# Nanobody design against methylmalonyl-CoA epimerase

Target, methylmalonyl-CoA epimerase from Alphaproteobacteria: MDNKKVNHIAIAVPNIEKAALSWEKALGMEKSEIMILKDHGVKVVFLEFANLKIELLEPLNNESPITKFLKKNPKGGIHHICFEIKNIRDTIKVLKEKKINILGDGNPKNGAHEKPVIFLHPNDLSGTLVELEET

Starting nanobody, numbered sequentially along the chain: QVQLQESGGGLVQAGGSLRLSCAASGSISKYYTRGWYRQAPGKEREFVAAISGSGSTNYADSVKGRFTISRDNAKNTVYLQMNSLKPEDTAVYYCAVWSIYDPEQQYWGQGTQVTVSS

All structures and binding effects here were computed, and experiments might show otherwise.

## Step 1: K30→E

For the K30→E variant, binding probably stayed about the same. In CDR1 of the binder, K30 had only grazed target E63, and the glutamate only grazed target N61. The position seemed too peripheral for a charge reversal to matter. Binder S52 also lost its hydrogen bond to target D39. The starting design remained the parent sequence.

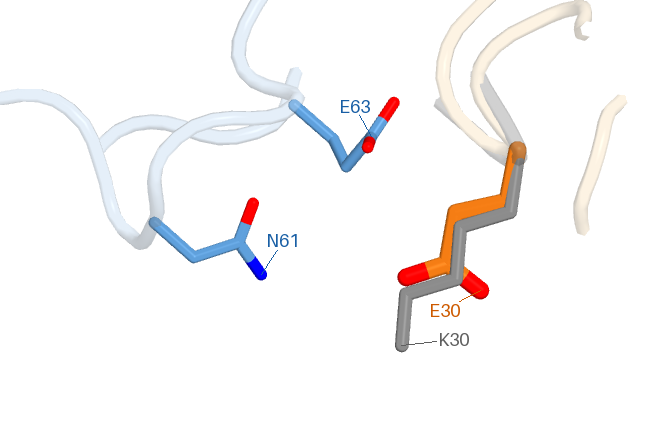
K30→E beside target N61 and E63, with the old side chain gray, the new one orange and target residues blue. The close-ups each come from a single predicted structure, whose polar contacts are dashed; the text goes by what most predictions agree on, which may be fewer bonds.

## Step 2: K30→E/Q105→S

K30→E/Q105→S was predicted to stabilize the complex. In CDR3, Q105 had hardly reached target helix residue K68, whereas the shorter serine hydrogen-bonded to it. Binder F47 and N58 also gained contacts with target D105, while binder Y37 switched from that residue to the target G104 backbone. Since K30→E alone had been neutral, the serine was the likelier cause. Both mutations entered the parent sequence.

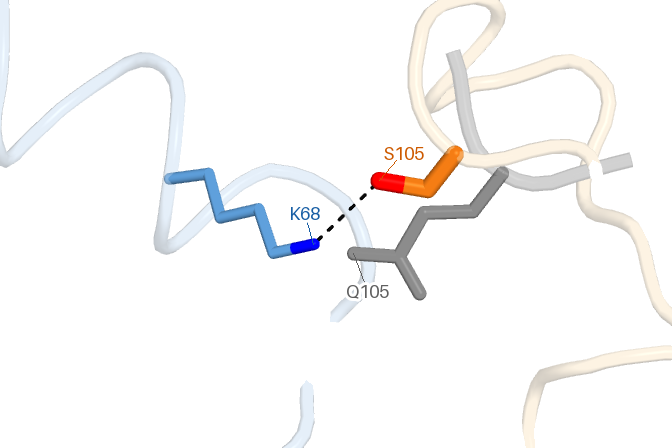
Q105→S beside target K68.

## Step 3: W98→F/D102→E

With W98→F/D102→E, binding would probably have been compromised. In CDR3, the smaller ring at 98 still lay against target G104, and the longer acid at 102 touched target K68 as well as P65. However, binder P103 lost target L129, and binder Y107 lost its hydrogen bond to target K68. The pair may have disturbed its neighbors in the loop, and it was not kept.

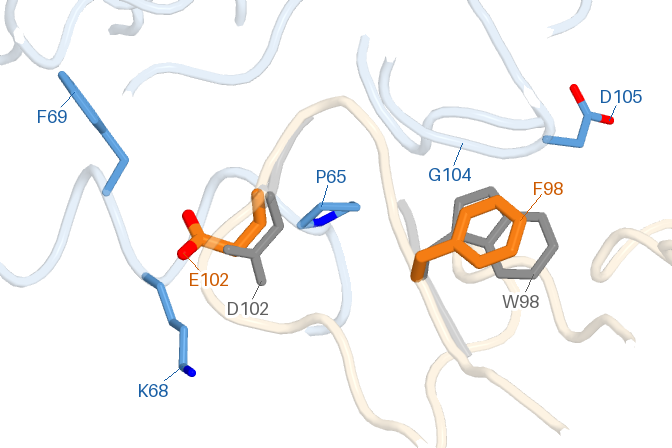
W98→F/D102→E with target P65, K68, F69, G104 and D105.

## Step 4: Y101→D/P103→A

The Y101→D/P103→A change hurt predicted binding severely. In CDR3, Y101 had nestled among target H40, V42, I66, H79 and F119, with a backbone hydrogen bond to H79. Aspartate retained only F119. Alanine at 103 kept target L103 and P122 and traded L129 for H121. A short, charged group in a largely nonpolar pocket was a plausible cause, though neither mutation was tested alone. Both were dropped.

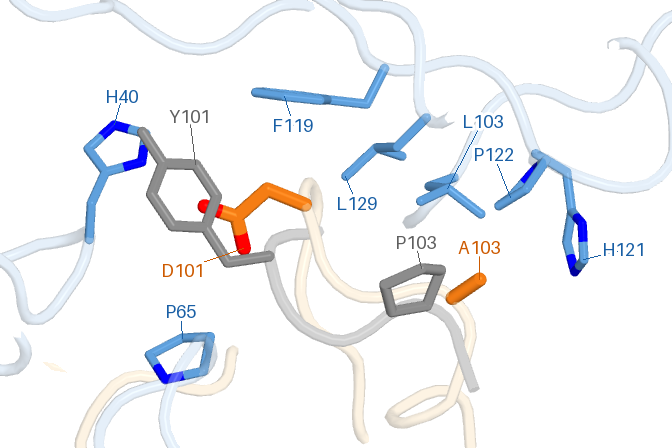
Y101→D/P103→A among target residues including H40, L103, F119 and P122.

## Step 5: I100→P/P103→Y/S105→P

For the I100→P/P103→Y/S105→P variant, binding probably deteriorated sharply, and no reliable bound structure emerged. In the parent sequence, which was retained, I100 touched target H40, L103 and F119, P103 touched target L103, P122 and L129, and S105 bonded to target K68. Proline restricts the backbone, so adding two and removing another may have reshaped CDR3.

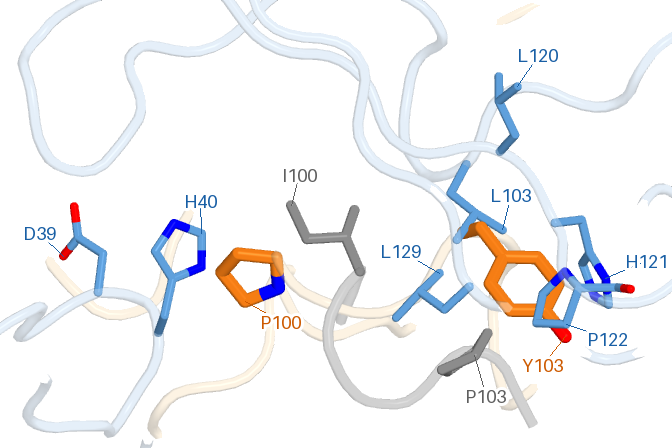
I100→P/P103→Y laid onto the earlier design's pose, near target H40, L103, P122 and L129.

## Step 6: Y31→R

Y31→R was predicted to destabilize the complex greatly and was discarded. This CDR1 tyrosine had rested against target K38, H40, G41, N61, E63, S64 and P65, and hydrogen-bonded to N61. The arginine variant could not be placed with confidence. A flexible, charged chain apparently could not replace the broad, flat ring.

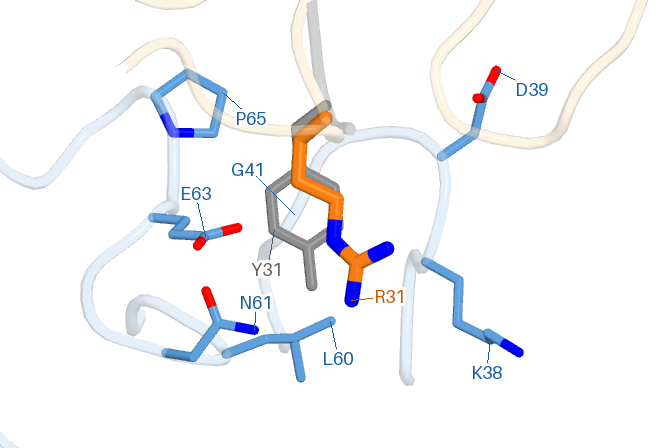
Y31→R with target residues including K38, G41, N61, E63 and P65.

## Step 7: Y32→D

Had Y32→D been made, binding would probably have weakened. The CDR1 ring had leaned on target P65, while aspartate found no lasting partner. Elsewhere, binder S29 stopped packing against target E63, although binder T33 gained a hydrogen bond to target K109. Lost nonpolar contact, or a new negative charge near target E63, could have explained the cost. The parent sequence stood.

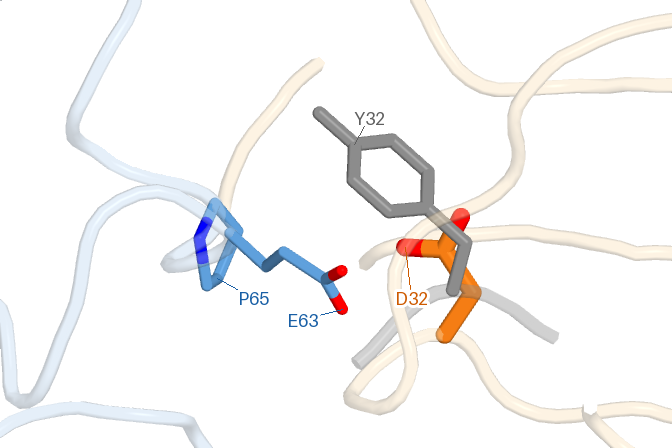
Y32→D beside target E63 and P65.

## Step 8: W98→Q/S105→W/Y107→D

The W98→Q/S105→W/Y107→D change in CDR3 did great harm to modelled binding. Glutamine replaced ring packing on target G104 with a hydrogen bond to its backbone. Binder S105 and Y107 had both hydrogen-bonded to target K68; now W105 lay against target K68 and K72, and D107 had no stable contact. The new packing seemingly failed to repay these losses, but no single mutation could be blamed. None was kept.

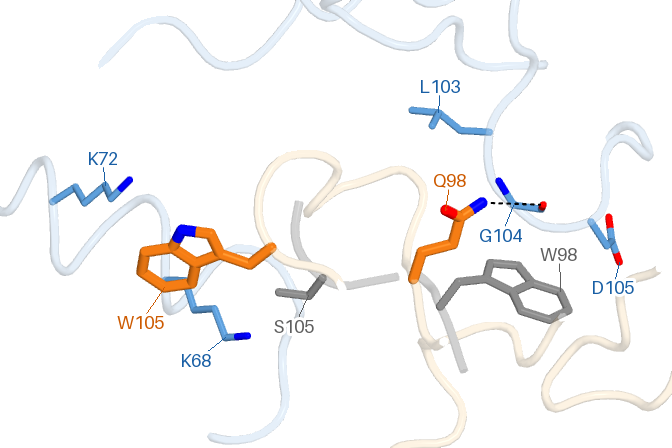
W98→Q/S105→W with target K68, K72, L103, G104 and D105.

## Step 9: W98→L/P103→L/Y107→E

For the W98→L/P103→L/Y107→E variant, binding probably fell steeply, and the set was rejected. It removed the CDR3 tryptophan on target G104, the proline against target L103, P122 and L129, and the tyrosine bonded to target K68. No trustworthy pose remained to explain the result, though leucine may have preserved nonpolar character without the shape of either ring it replaced.

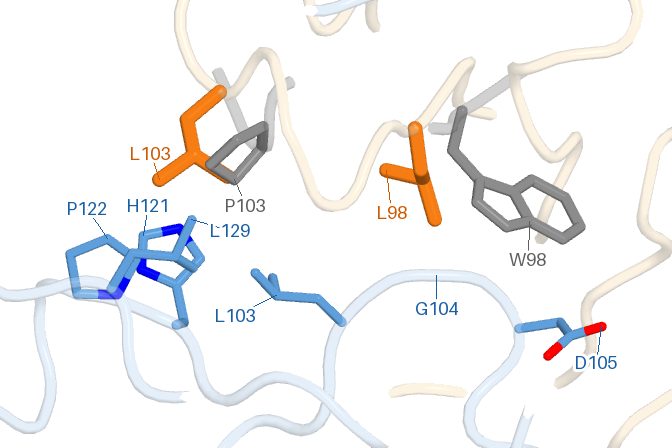
W98→L/P103→L near target L103, G104, P122 and L129.

## Step 10: S54→H/S105→D

The computed outcome of S54→H/S105→D was a much less stable complex. In CDR2, histidine packed against target D39 where serine had hydrogen-bonded. The new CDR3 aspartate formed a salt bridge with target K68, yet binder I100 lost target H40, and binder Y101 lost target V42 and I66. An attractive charge pair apparently could not offset a poorer fit in the pocket. Neither mutation was retained.

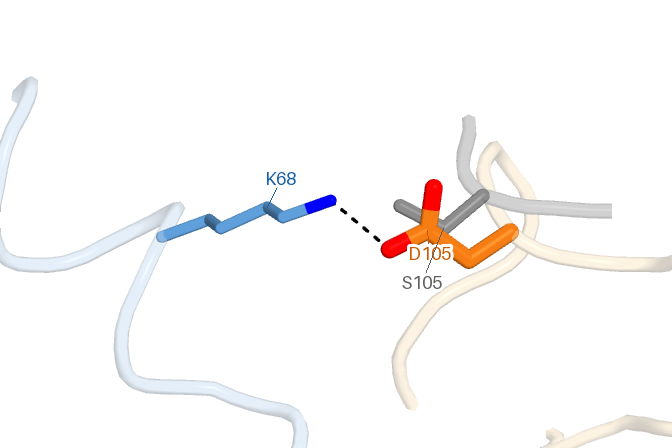
S105→D beside target K68.

## Step 11: Y101→R

With Y101→R, binding would probably have suffered. Arginine preserved the CDR3 backbone hydrogen bond to target H79, touched target H40 and H79, and added a hydrogen bond to H40. It gave up target V42, I66 and F119, however, which suggested that the pocket's nonpolar walls mattered more than an extra polar contact. Tyrosine stayed.

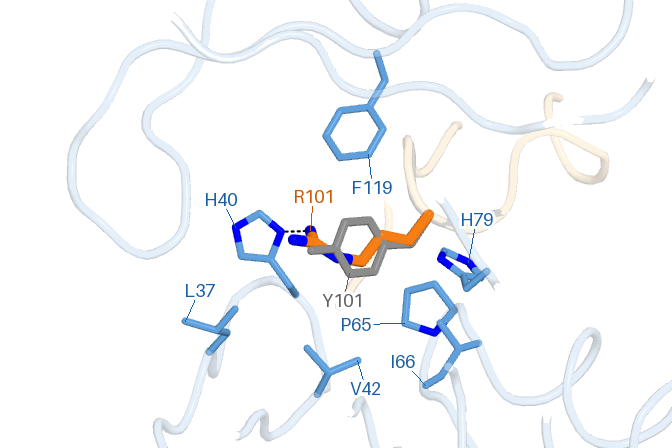
Y101→R among target residues including H40, V42, I66, H79 and F119.

## Step 12: I100→V

The I100→V change helped predicted binding and joined the parent sequence. Valine, one carbon smaller, kept this CDR3 position against target L103 and F119 but no longer reached H40. Binder E104 also lost its salt bridge to target K72. These contacts did not explain the gain, although the smaller side chain may have fitted more easily.

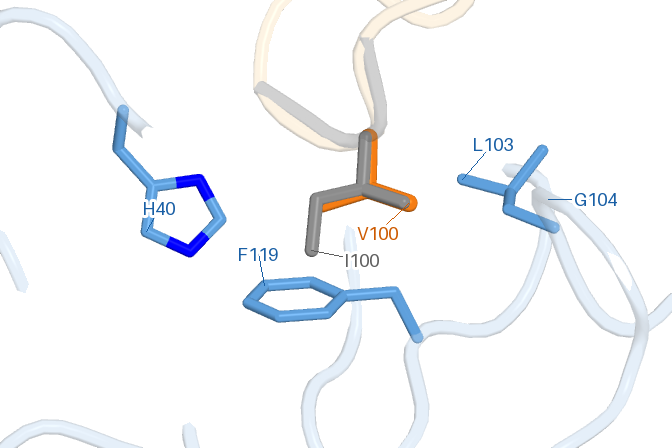
I100→V with target H40, L103, G104 and F119.

## Step 13: D102→W

For the D102→W variant, binding probably deteriorated greatly. The CDR3 aspartate had touched target P65 and formed a salt bridge with K68. Tryptophan spread over target P65, K68, F69 and K72 but gave up that bridge, while binder Y101 lost target H80 and binder P103 lost target L129. Its bulk may have unseated these neighbors, even though binder E104 regained target K72. Aspartate was retained.

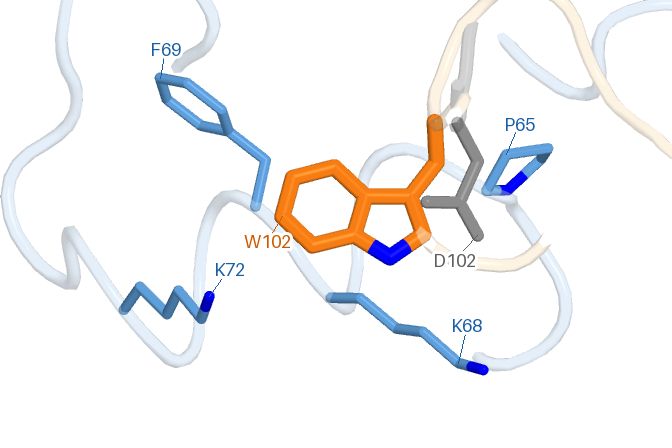
D102→W against target P65, K68, F69 and K72.

## Step 14: S29→D/Y32→E/S99→G

S29→D/Y32→E/S99→G was predicted to destabilize the complex severely, leaving its geometry uncertain. In CDR1, S29 had hydrogen-bonded to the target E63 backbone, while Y32, along with S99 in CDR3, had touched target P65. The added acids may have repelled target E63, and glycine may have loosened CDR3. The parent sequence was unchanged.

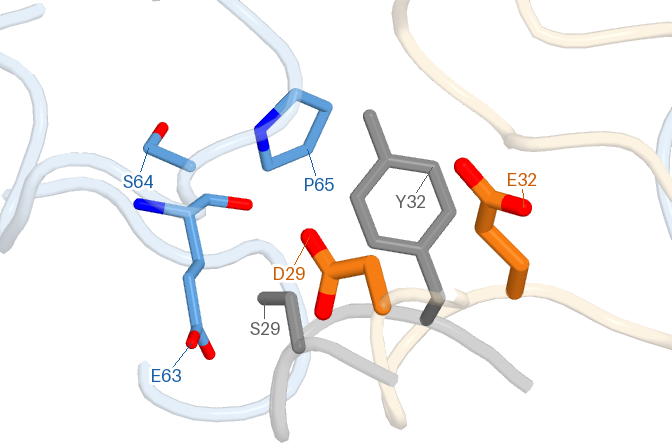
S29→D/Y32→E near target E63, S64 and P65.

## Step 15: E30→K/S52→T

Had E30→K/S52→T been made, binding would probably have been largely untouched. The restored CDR1 lysine only skimmed target E63, again suggesting a tolerant position. In CDR2, threonine hydrogen-bonded to target D39 where serine had lacked a steady partner, and binder W98 gained target K109. These additions brought no clear benefit, and the pair was set aside.

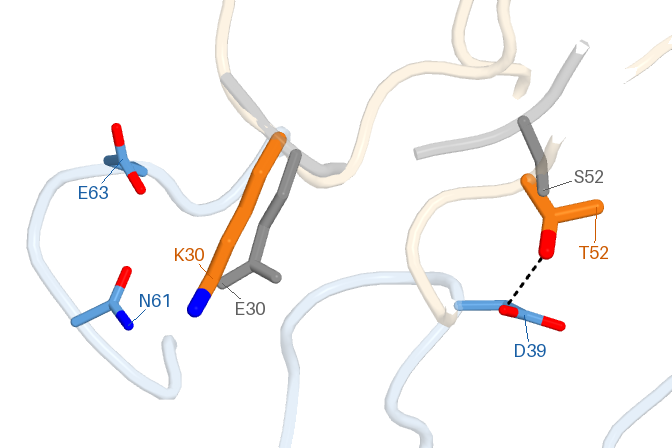
E30→K/S52→T with target D39, N61 and E63.

## Step 16: Y32→L/S54→A/N58→D

The Y32→L/S54→A/N58→D change helped modelled binding, and all three entered the parent sequence. In CDR1, leucine only brushed target P65, where tyrosine had packed. In CDR2, alanine lacked the serine hydroxyl but bonded to target D39 through its backbone and touched target K38. Position 58 lost its hydrogen bond to target D105. Meanwhile, binder W98 reached target K109, and binder E104 paired with target K72. The gain could not be assigned to any one mutation.

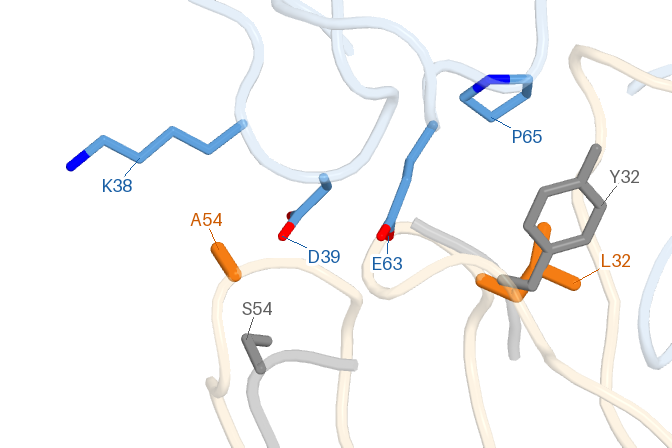
Y32→L/S54→A with target K38, D39, E63 and P65.

## Step 17: Y31→H/D102→N

For the Y31→H/D102→N variant, binding probably declined. In CDR1, histidine kept the hydrogen bond to target N61 and added one to the target K38 backbone, but no longer covered target L60 or S64. In CDR3, asparagine stayed on target P65 without the salt bridge to K68. The smaller ring, the missing charge or both could have been responsible, and neither mutation was kept.

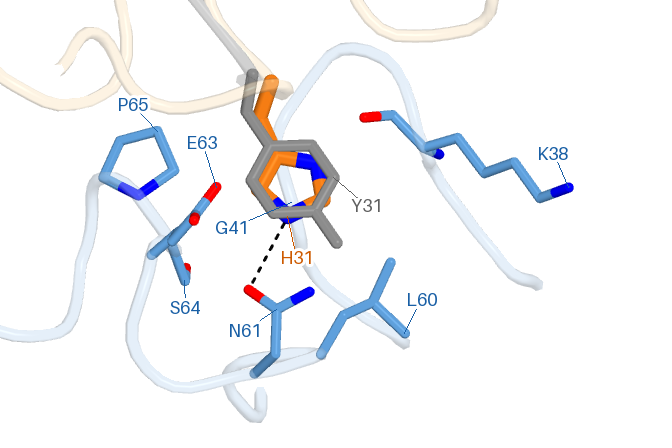
Y31→H among target residues including K38, L60, N61 and S64.

## Step 18: Y101→F

Y101→F was predicted to leave the complex about as stable as before. Phenylalanine reproduced the CDR3 tyrosine's contacts with target H40, V42, I66, H79, H80 and F119, including the backbone hydrogen bond to H79. The ring therefore seemed to do the work, with little help from the hydroxyl. The parent sequence kept tyrosine.

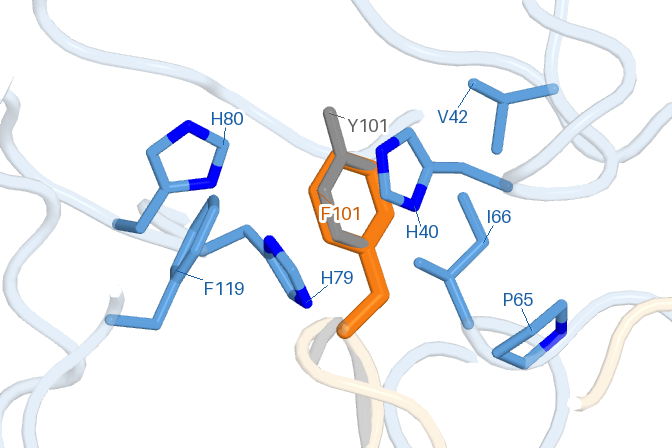
Y101→F among target residues including H40, V42, I66, H79, H80 and F119.

## The final design and what the predictions favored

The best design came from step 16 and carried K30→E/Y32→L/S54→A/N58→D/I100→V/Q105→S. Its predicted binding was far better than that of the starting nanobody, and its interface was modelled with confidence.

Final sequence: QVQLQESGGGLVQAGGSLRLSCAASGSISEYLTRGWYRQAPGKEREFVAAISGAGSTDYADSVKGRFTISRDNAKNTVYLQMNSLKPEDTAVYYCAVWSVYDPESQYWGQGTQVTVSS

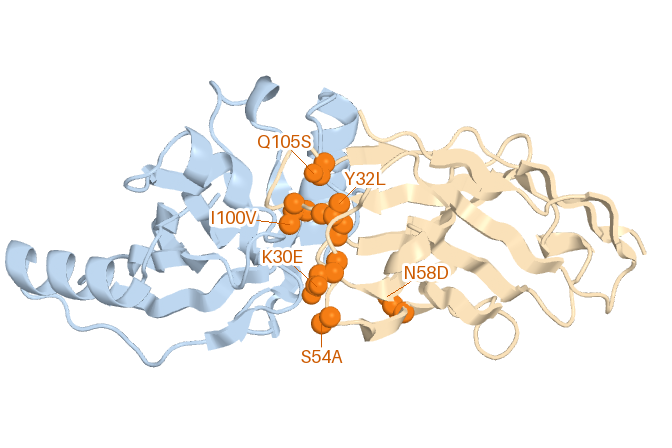
The whole final complex, with the target pale blue, the binder pale orange and side chains that differ from the start as orange spheres.

The predictions favored two aromatic anchors on the binder: tyrosine at 31, spread over target G41 and the region from L60 to P65, and tyrosine or phenylalanine at 101, in the pocket around target V42, I66 and F119. Around them, they favored a compact valine at 100, an aspartate at 102 paired with target K68, and probably a small polar serine at 105. Binder W98 and P103 also seemed worth keeping, although they were only replaced in combinations. Position 30 accepted either charge, and leucine at 32 and alanine at 54 did well together with aspartate at 58.

The predictions disfavored charged replacements for either anchor, acids at binder position 32, bulk at 102 and, less certainly, rearranged prolines in CDR3. A new hydrogen bond or salt bridge did not rescue predicted binding when an aromatic anchor lost much of its packing.